# Minibinder variants against a DUF2188 domain-containing protein from Bacilli

Target sequence: MPWSKNDYPDSWSNLDPDVRNKAIEIGNALLREQNYDESRVIAIATDKAKQAVQRDDQDTYQLKKHDDGWQLVKKGSDKAIYVEDTKSDLEEKAKSYVTDHGGQLEVYQEDGSFDQTLYESKNSSGN

Starting binder: MNVLALTDKSIERMSRSQAAAAVIHIINRFEAAGDYDGYDQAMDNLIEVLDSDLSEDEKRKALQRLAIRSLKALREYLAQ

Predicted starting complex, target first:
Amino acid sequence: MPWSKNDYPDSWSNLDPDVRNKAIEIGNALLREQNYDESRVIAIATDKAKQAVQRDDQDTYQLKKHDDGWQLVKKGSDKAIYVEDTKSDLEEKAKSYVTDHGGQLEVYQEDGSFDQTLYESKNSSGN
Amino acid sequence: MNVLALTDKSIERMSRSQAAAAVIHIINRFEAAGDYDGYDQAMDNLIEVLDSDLSEDEKRKALQRLAIRSLKALREYLAQ
Repeated sequence: MPWSKNDYPDSWSNLDPDVRNKAIEIGNALLREQNYDESRVIAIATDKAKQAVQRDDQDTYQLKKHDDGWQLVKKGSDKAIYVEDTKSDLEEKAKSYVTDHGGQLEVYQEDGSFDQTLYESKNSSGN
Repeated sequence: MNVLALTDKSIERMSRSQAAAAVIHIINRFEAAGDYDGYDQAMDNLIEVLDSDLSEDEKRKALQRLAIRSLKALREYLAQ
């Protein structure tokens, strides 16, 4: 039974609306897998929604395959920051660029599938 | 599921749902072992894939790779 903005757990009543809406999205994604009970899903979704809303204020960059090779692009932009023939040539430049400018780096495989995220901000850092 | 018995080849044969379940079991093993950095990173990546606009086949591939990478990290943590 999926949650919605009109039907969500009572524990989400006091969340900021942006966080609550994100918790609904994350919670429904986890519920579909049927590998956690509902109380566990609520706990995970609450924590990750708070982190995700915080990270939405950060720039995201994507290292991915493009017709002529590989590109580094800011998510939401159609302008490549760097273009190289191979992933390895681009990786060092991409890592330097993202660490210099702040934000996180999403890395993709040659077949276009998602691989990993680097430099993502963690909510529990405490600083 | 005994995730420590999985191989890269067995993971590469998984359906999307099987790969998601494998990732979840690995996440639970990070938590049980007290590797909270491994837990957080694998969970964040799982949520990113599940909540994405990727096709089901693209999600399958991403989840298979996430399982392989996360299991390697889990084994390294357990071996220290």

All structures and outcomes here are computed predictions, not laboratory measurements.

1. V49I leaves the design a stronger predicted binder. Val49, on the binder's third helix, rests against target Phe114, while the larger isoleucine only grazes that ring, so the contacts do not explain the gain. The mutation is carried forward.

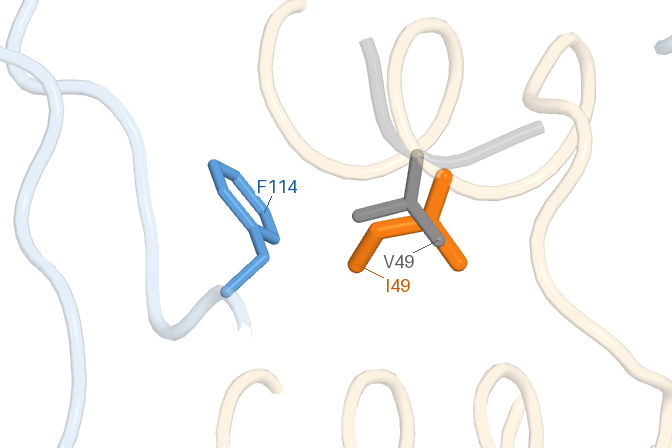
V49I beside target Phe114, with the old side chain gray, the new one orange and target residues blue. In every panel, a dashed line is a polar contact in that particular model; the text follows the consensus of the predictions, so the two can differ.

2. With E31Y and L50P, the binder's modelled hold loosens sharply. Binder Glu31 normally forms a salt bridge with target Arg40, and binder Leu50 lies against target Glu33. This candidate cannot be placed reliably. The lost charge pair or a proline distorting the third helix could be responsible, and neither mutation is kept.

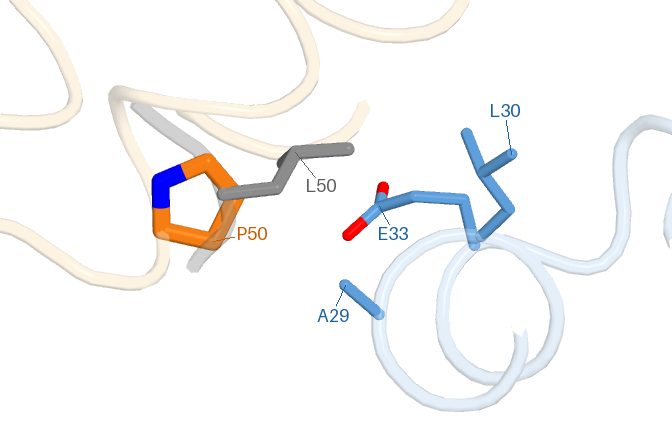
L50P overlaid on the earlier pose, with target Ala29, Leu30 and Glu33.

3. Here I49F is examined, and predicted binding is greatly diminished. Isoleucine's light touch on target Phe114 gives way to a complex with no dependable arrangement. Position 49 seems to accommodate a branched aliphatic side chain but not a bulky ring, and Ile49 stays.

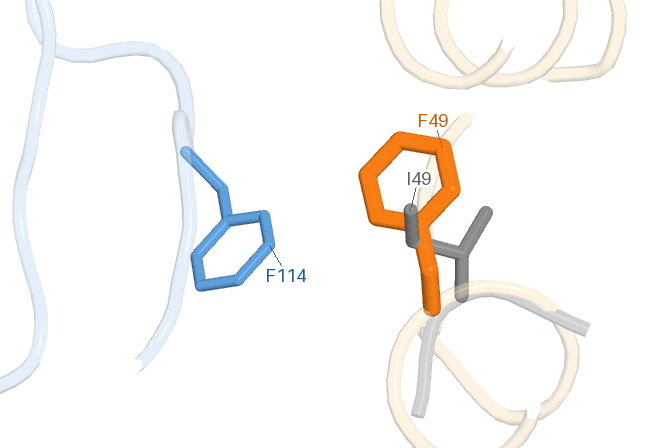
I49F overlaid on the earlier pose, with target Phe114.

4. Q41H and R69Y render the binder much less sticky in the prediction. Binder Gln41 hydrogen-bonds to the target backbone at Thr117 and Tyr119 and contacts Leu118; histidine bonds to target Gln116 instead. Arg69, on the binder's fourth helix, forms a salt bridge with target Asp115 and hydrogen bonds with its backbone and Gln116; tyrosine merely brushes Gln116. Either loss may matter, and both mutations are dropped.

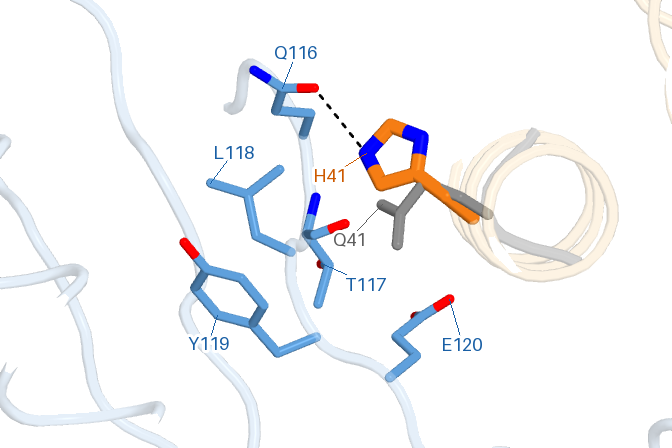
Q41H with target Gln116, Thr117, Leu118 and Tyr119.

5. The binder is altered by D44K and I47F, and its expected grip is greatly loosened. Binder Asp44 forms salt bridges with target Lys48 and Arg55, while binder Ile47 nestles against target Ile26 and Lys48. The candidate finds no clear placement and is discarded. Lysine would plausibly repel those positive partners, though its effect cannot be separated from the ring's.

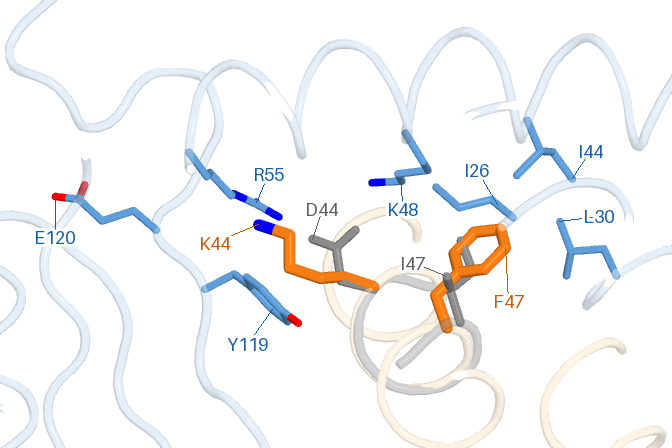
D44K and I47F overlaid on the earlier pose, with target Ile26, Lys48 and Arg55.

6. The R16Y and A20N mutant looks like a large step backward in the prediction. On the binder's second helix, Arg16 pairs with target Glu33, which binder Ala20 just reaches. The candidate docks differently, with Tyr16 hydrogen-bonding to target Asp37 and Asn20 to the backbone of target Ser39. These contacts apparently cannot replace the original arrangement, which is retained.

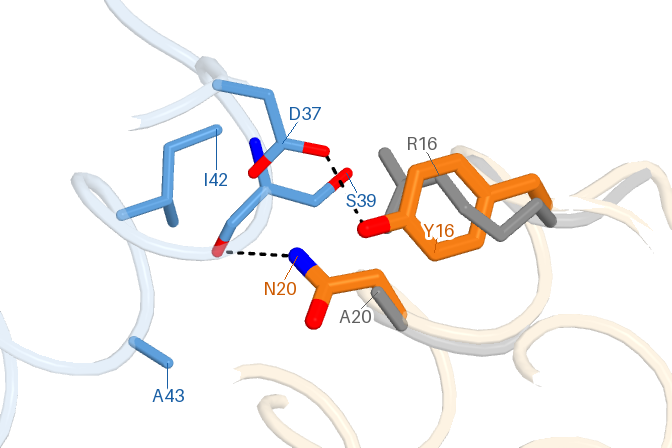
R16Y and A20N near target Asp37 and Ser39, with the old binder overlaid on the new pose.

7. Q41L leaves the design about equally good as a predicted binder. Leucine gives up the hydrogen bonds to the target backbone at Thr117 and Tyr119 but still leans on Leu118. Nonpolar contact may compensate for the missing bonds. The best design so far keeps Gln41.

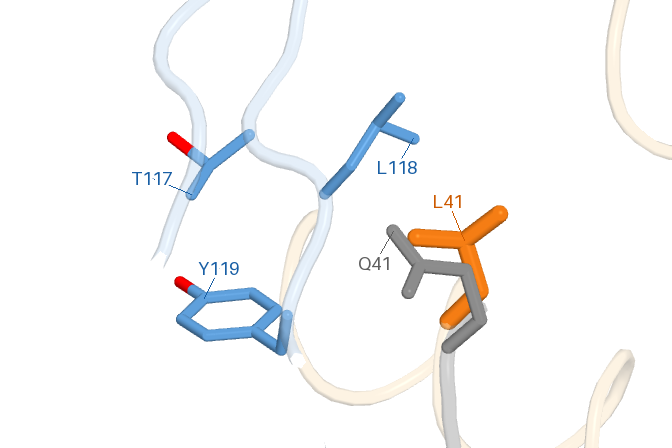
Q41L with target Thr117, Leu118 and Tyr119.

8. With I47L, the computed hold loosens greatly. The binder docks differently, exchanging isoleucine's contacts with target Ile26 and Lys48 for leucine's faint ones with target Ala43 and Ile44. Because the two side chains are isomers, shape seems to matter here beyond hydrophobicity. Ile47 stays.

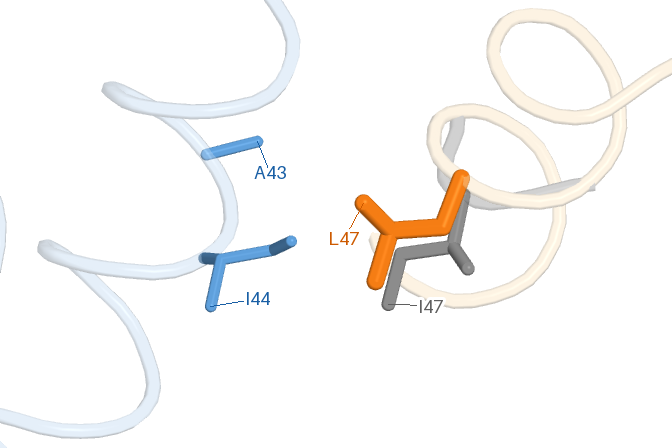
I47L near target Ala43 and Ile44, with the old binder overlaid on the new pose.

9. N28W and M43G are examined together, and predicted binding is severely diminished. Binder Asn28 hydrogen-bonds to target Tyr36, and binder Met43 lies across target Tyr36, Ile44 and Lys48. No trustworthy placement remains, and both mutations are dropped. Glycine removes a nonpolar side chain and may weaken the helix, while tryptophan may crowd the site.

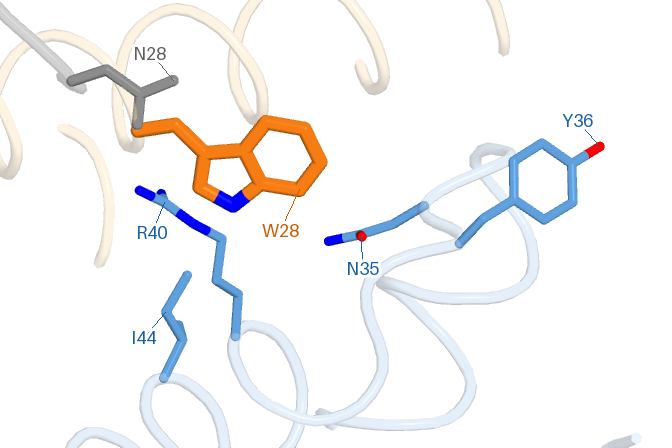
N28W with target Asn35, Tyr36, Arg40 and Ile44.

10. Q41K renders the modelled binder far less sticky and is not kept. Lysine finds no lasting partner, the binder shifts, and its Asp44 loses the salt bridge to target Arg55. Since glutamine and leucine both reach target Leu118 and fare alike, losing that contact or adding a positive charge is a likelier cause than losing the hydrogen bonds.

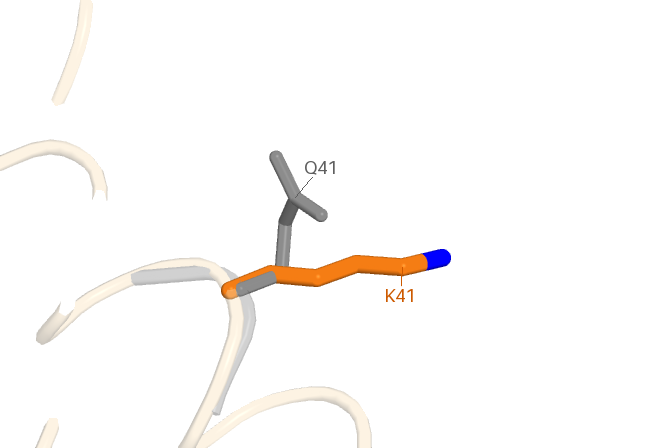
Q41K with the old binder overlaid on the new pose and no target residue near enough to draw.

11. The binder is altered by L50H and R65N, which greatly loosen its predicted grip. Binder Leu50 contacts target Glu33. Arg65, on the binder's fourth helix, touches target Gln109, hydrogen-bonds to the Phe114 backbone and forms a salt bridge with Asp115. The candidate has no reliable placement and is set aside. Asparagine lacks arginine's reach and charge, and histidine is more polar than leucine, so either could contribute.

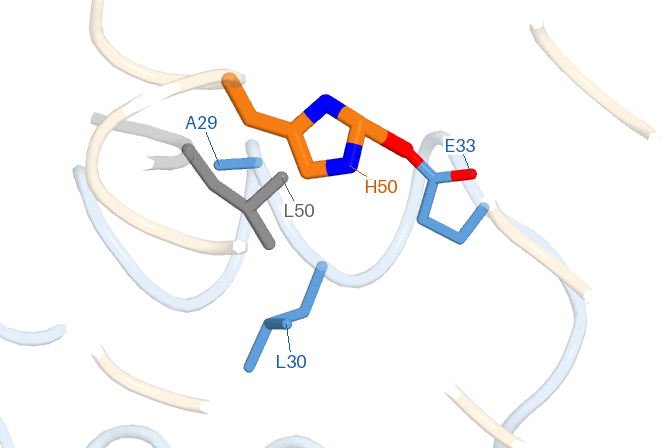
L50H with target Ala29, Leu30 and Glu33.

12. The D51E mutant looks like an improvement in predicted binding. Binder Asp51 sits against the like-charged target Glu25. Glutamate remains near that charge, but its extra methylene appears to let it form a salt bridge with target Lys22, contact Ile26 and hydrogen-bond to the Ile26 backbone. Binder Asn28 also settles against target Tyr36. This becomes the best design so far.

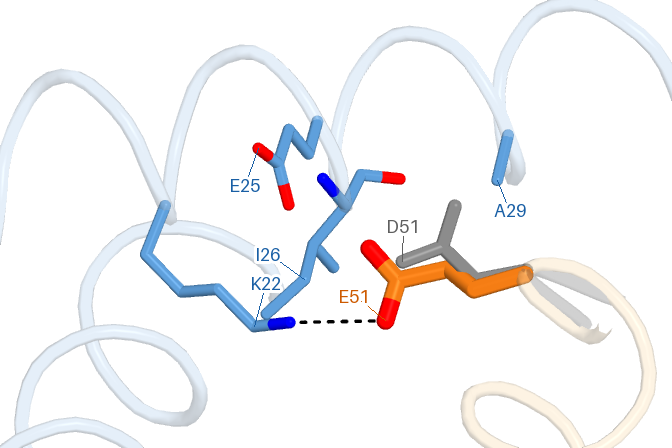
D51E with target Lys22, Glu25, Ile26 and Ala29.

13. R16Y and A20G leave the design a much weaker predicted binder. Tyrosine replaces the salt bridge to target Glu33 with a hydrogen bond, and glycine, like alanine, hardly reaches that residue. Contacts also reshuffle elsewhere, with binder Asp37 losing its bond to target Ser121. The lost charge or glycine's poor helix propensity may be the cause; neither mutation is kept.

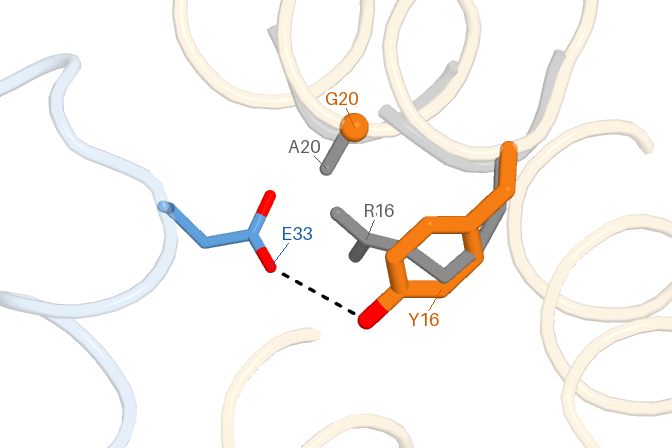
R16Y and A20G with target Glu33.

14. With M43W and E48R, the expected hold loosens sharply. Tryptophan keeps methionine's partners and adds target Leu30. Arginine turns a like-charge approach to target Glu106 into a salt bridge, though glutamate's hydrogen bond to target Tyr119 disappears. These mostly favorable-looking contacts do not explain the result. The added bulk may disturb neighbors, as binder Asn28, Asp37 and Gln41 all lose contacts. Both mutations are dropped.

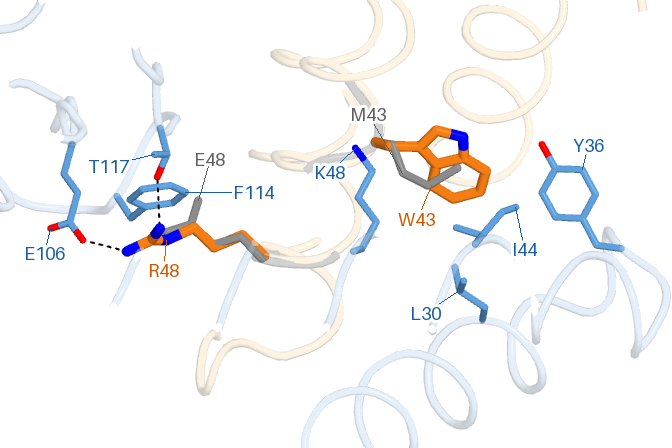
M43W and E48R with target Leu30, Tyr36, Glu106 and Phe114.

15. Here N28V and I47F are examined, and computed binding is greatly diminished. Valine cannot make asparagine's hydrogen bond to target Tyr36, and phenylalanine adds bulk where isoleucine meets target Ile26 and Lys48. The candidate cannot be docked with confidence and is discarded, leaving each mutation's share unclear.

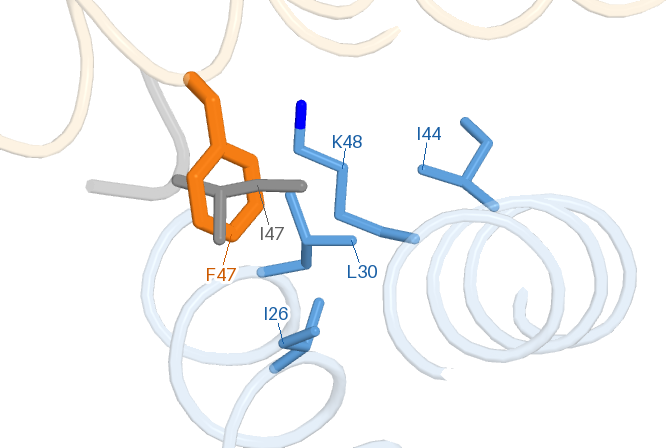
I47F with target Ile26, Leu30, Ile44 and Lys48.

16. I47F alone renders the binder far less sticky in the prediction. Isoleucine's fit against target Ile26 and Lys48 again gives way to an uncertain placement, probably because the ring does not fit. This mutation could account for candidates 5 and 15 by itself, so the effects of D44K and N28V remain unknown. Ile47 stays.

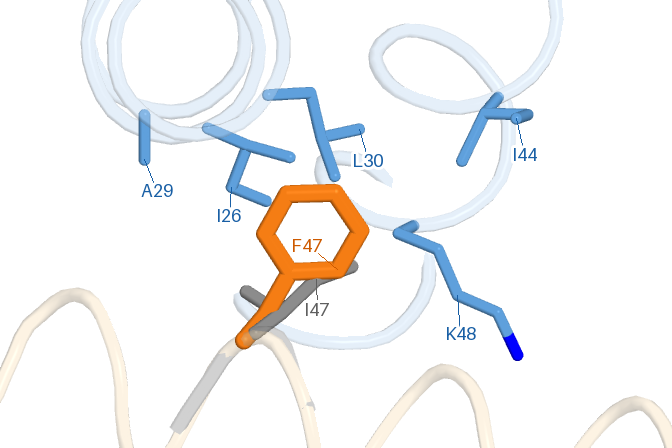
I47F overlaid on the earlier pose, with target Ile26, Leu30, Ile44 and Lys48.

17. The binder is altered by D40N and E51T, and its predicted grip is tightened. Asn40 trades a salt bridge with target Lys48 for a hydrogen bond and removes a negative charge near target Asp47. Thr51 gives up target Lys22 and Ile26 and rests, uncharged, against Glu25. Relief of repulsion may outweigh the lost salt bridges, although neither mutation is tested alone. Both are carried forward.

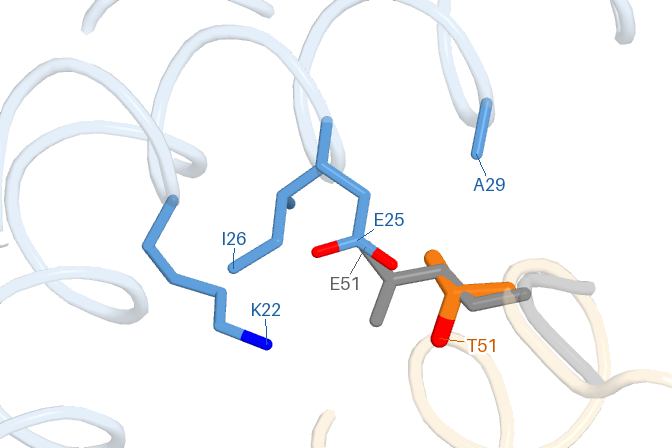
E51T with target Lys22, Glu25, Ile26 and Ala29.

Candidate 17 is the best overall. It differs from the start by D40N, V49I and D51T, has a confidently modelled interface and is predicted to bind far better.

Final binder: MNVLALTDKSIERMSRSQAAAAVIHIINRFEAAGDYDGYNQAMDNLIEILTSDLSEDEKRKALQRLAIRSLKALREYLAQ

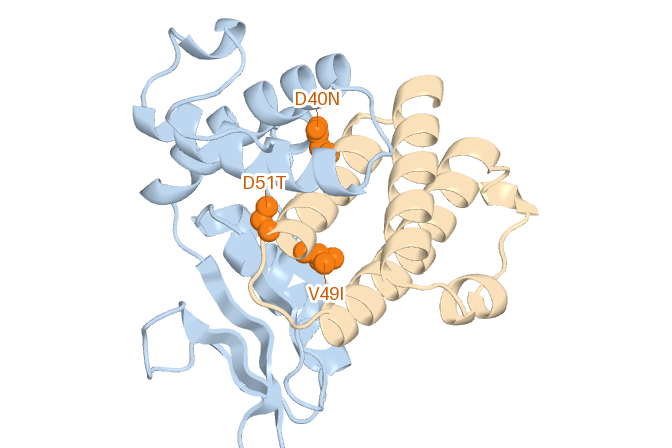
The final complex, with the target pale blue, the binder pale orange and side chains that differ from the start as orange spheres.

The predictions favor a binder whose third helix lays nonpolar side chains along the target's helices: Met43 against target Tyr36, Ile44 and Lys48, Ile47 against target Ile26 and Lys48, and Leu50 against target Glu33. Single mutations give the clearest preferences: isoleucine at binder positions 47 and 49, and glutamine or leucine at 41, beside target Leu118.

Around this center, the favored design pairs binder Arg16 with target Glu33, binder Glu31 with target Arg40, binder Asp44 with target Lys48 and Arg55, and binder Arg65 and Arg69 with target Asp115. Binder Asn28 and Glu48 add hydrogen bonds. These positions change only in double mutants, so their individual weight is uncertain. Near target Asp47 and Glu25, the neutral binder pair Asn40 and Thr51 is preferred to acidic side chains.

The predictions disfavor phenylalanine at binder position 47 or 49, leucine at 47, lysine at 41, and Trp43 combined with Arg48. Proline or glycine within the interface helices is also suspect, though neither is tested alone.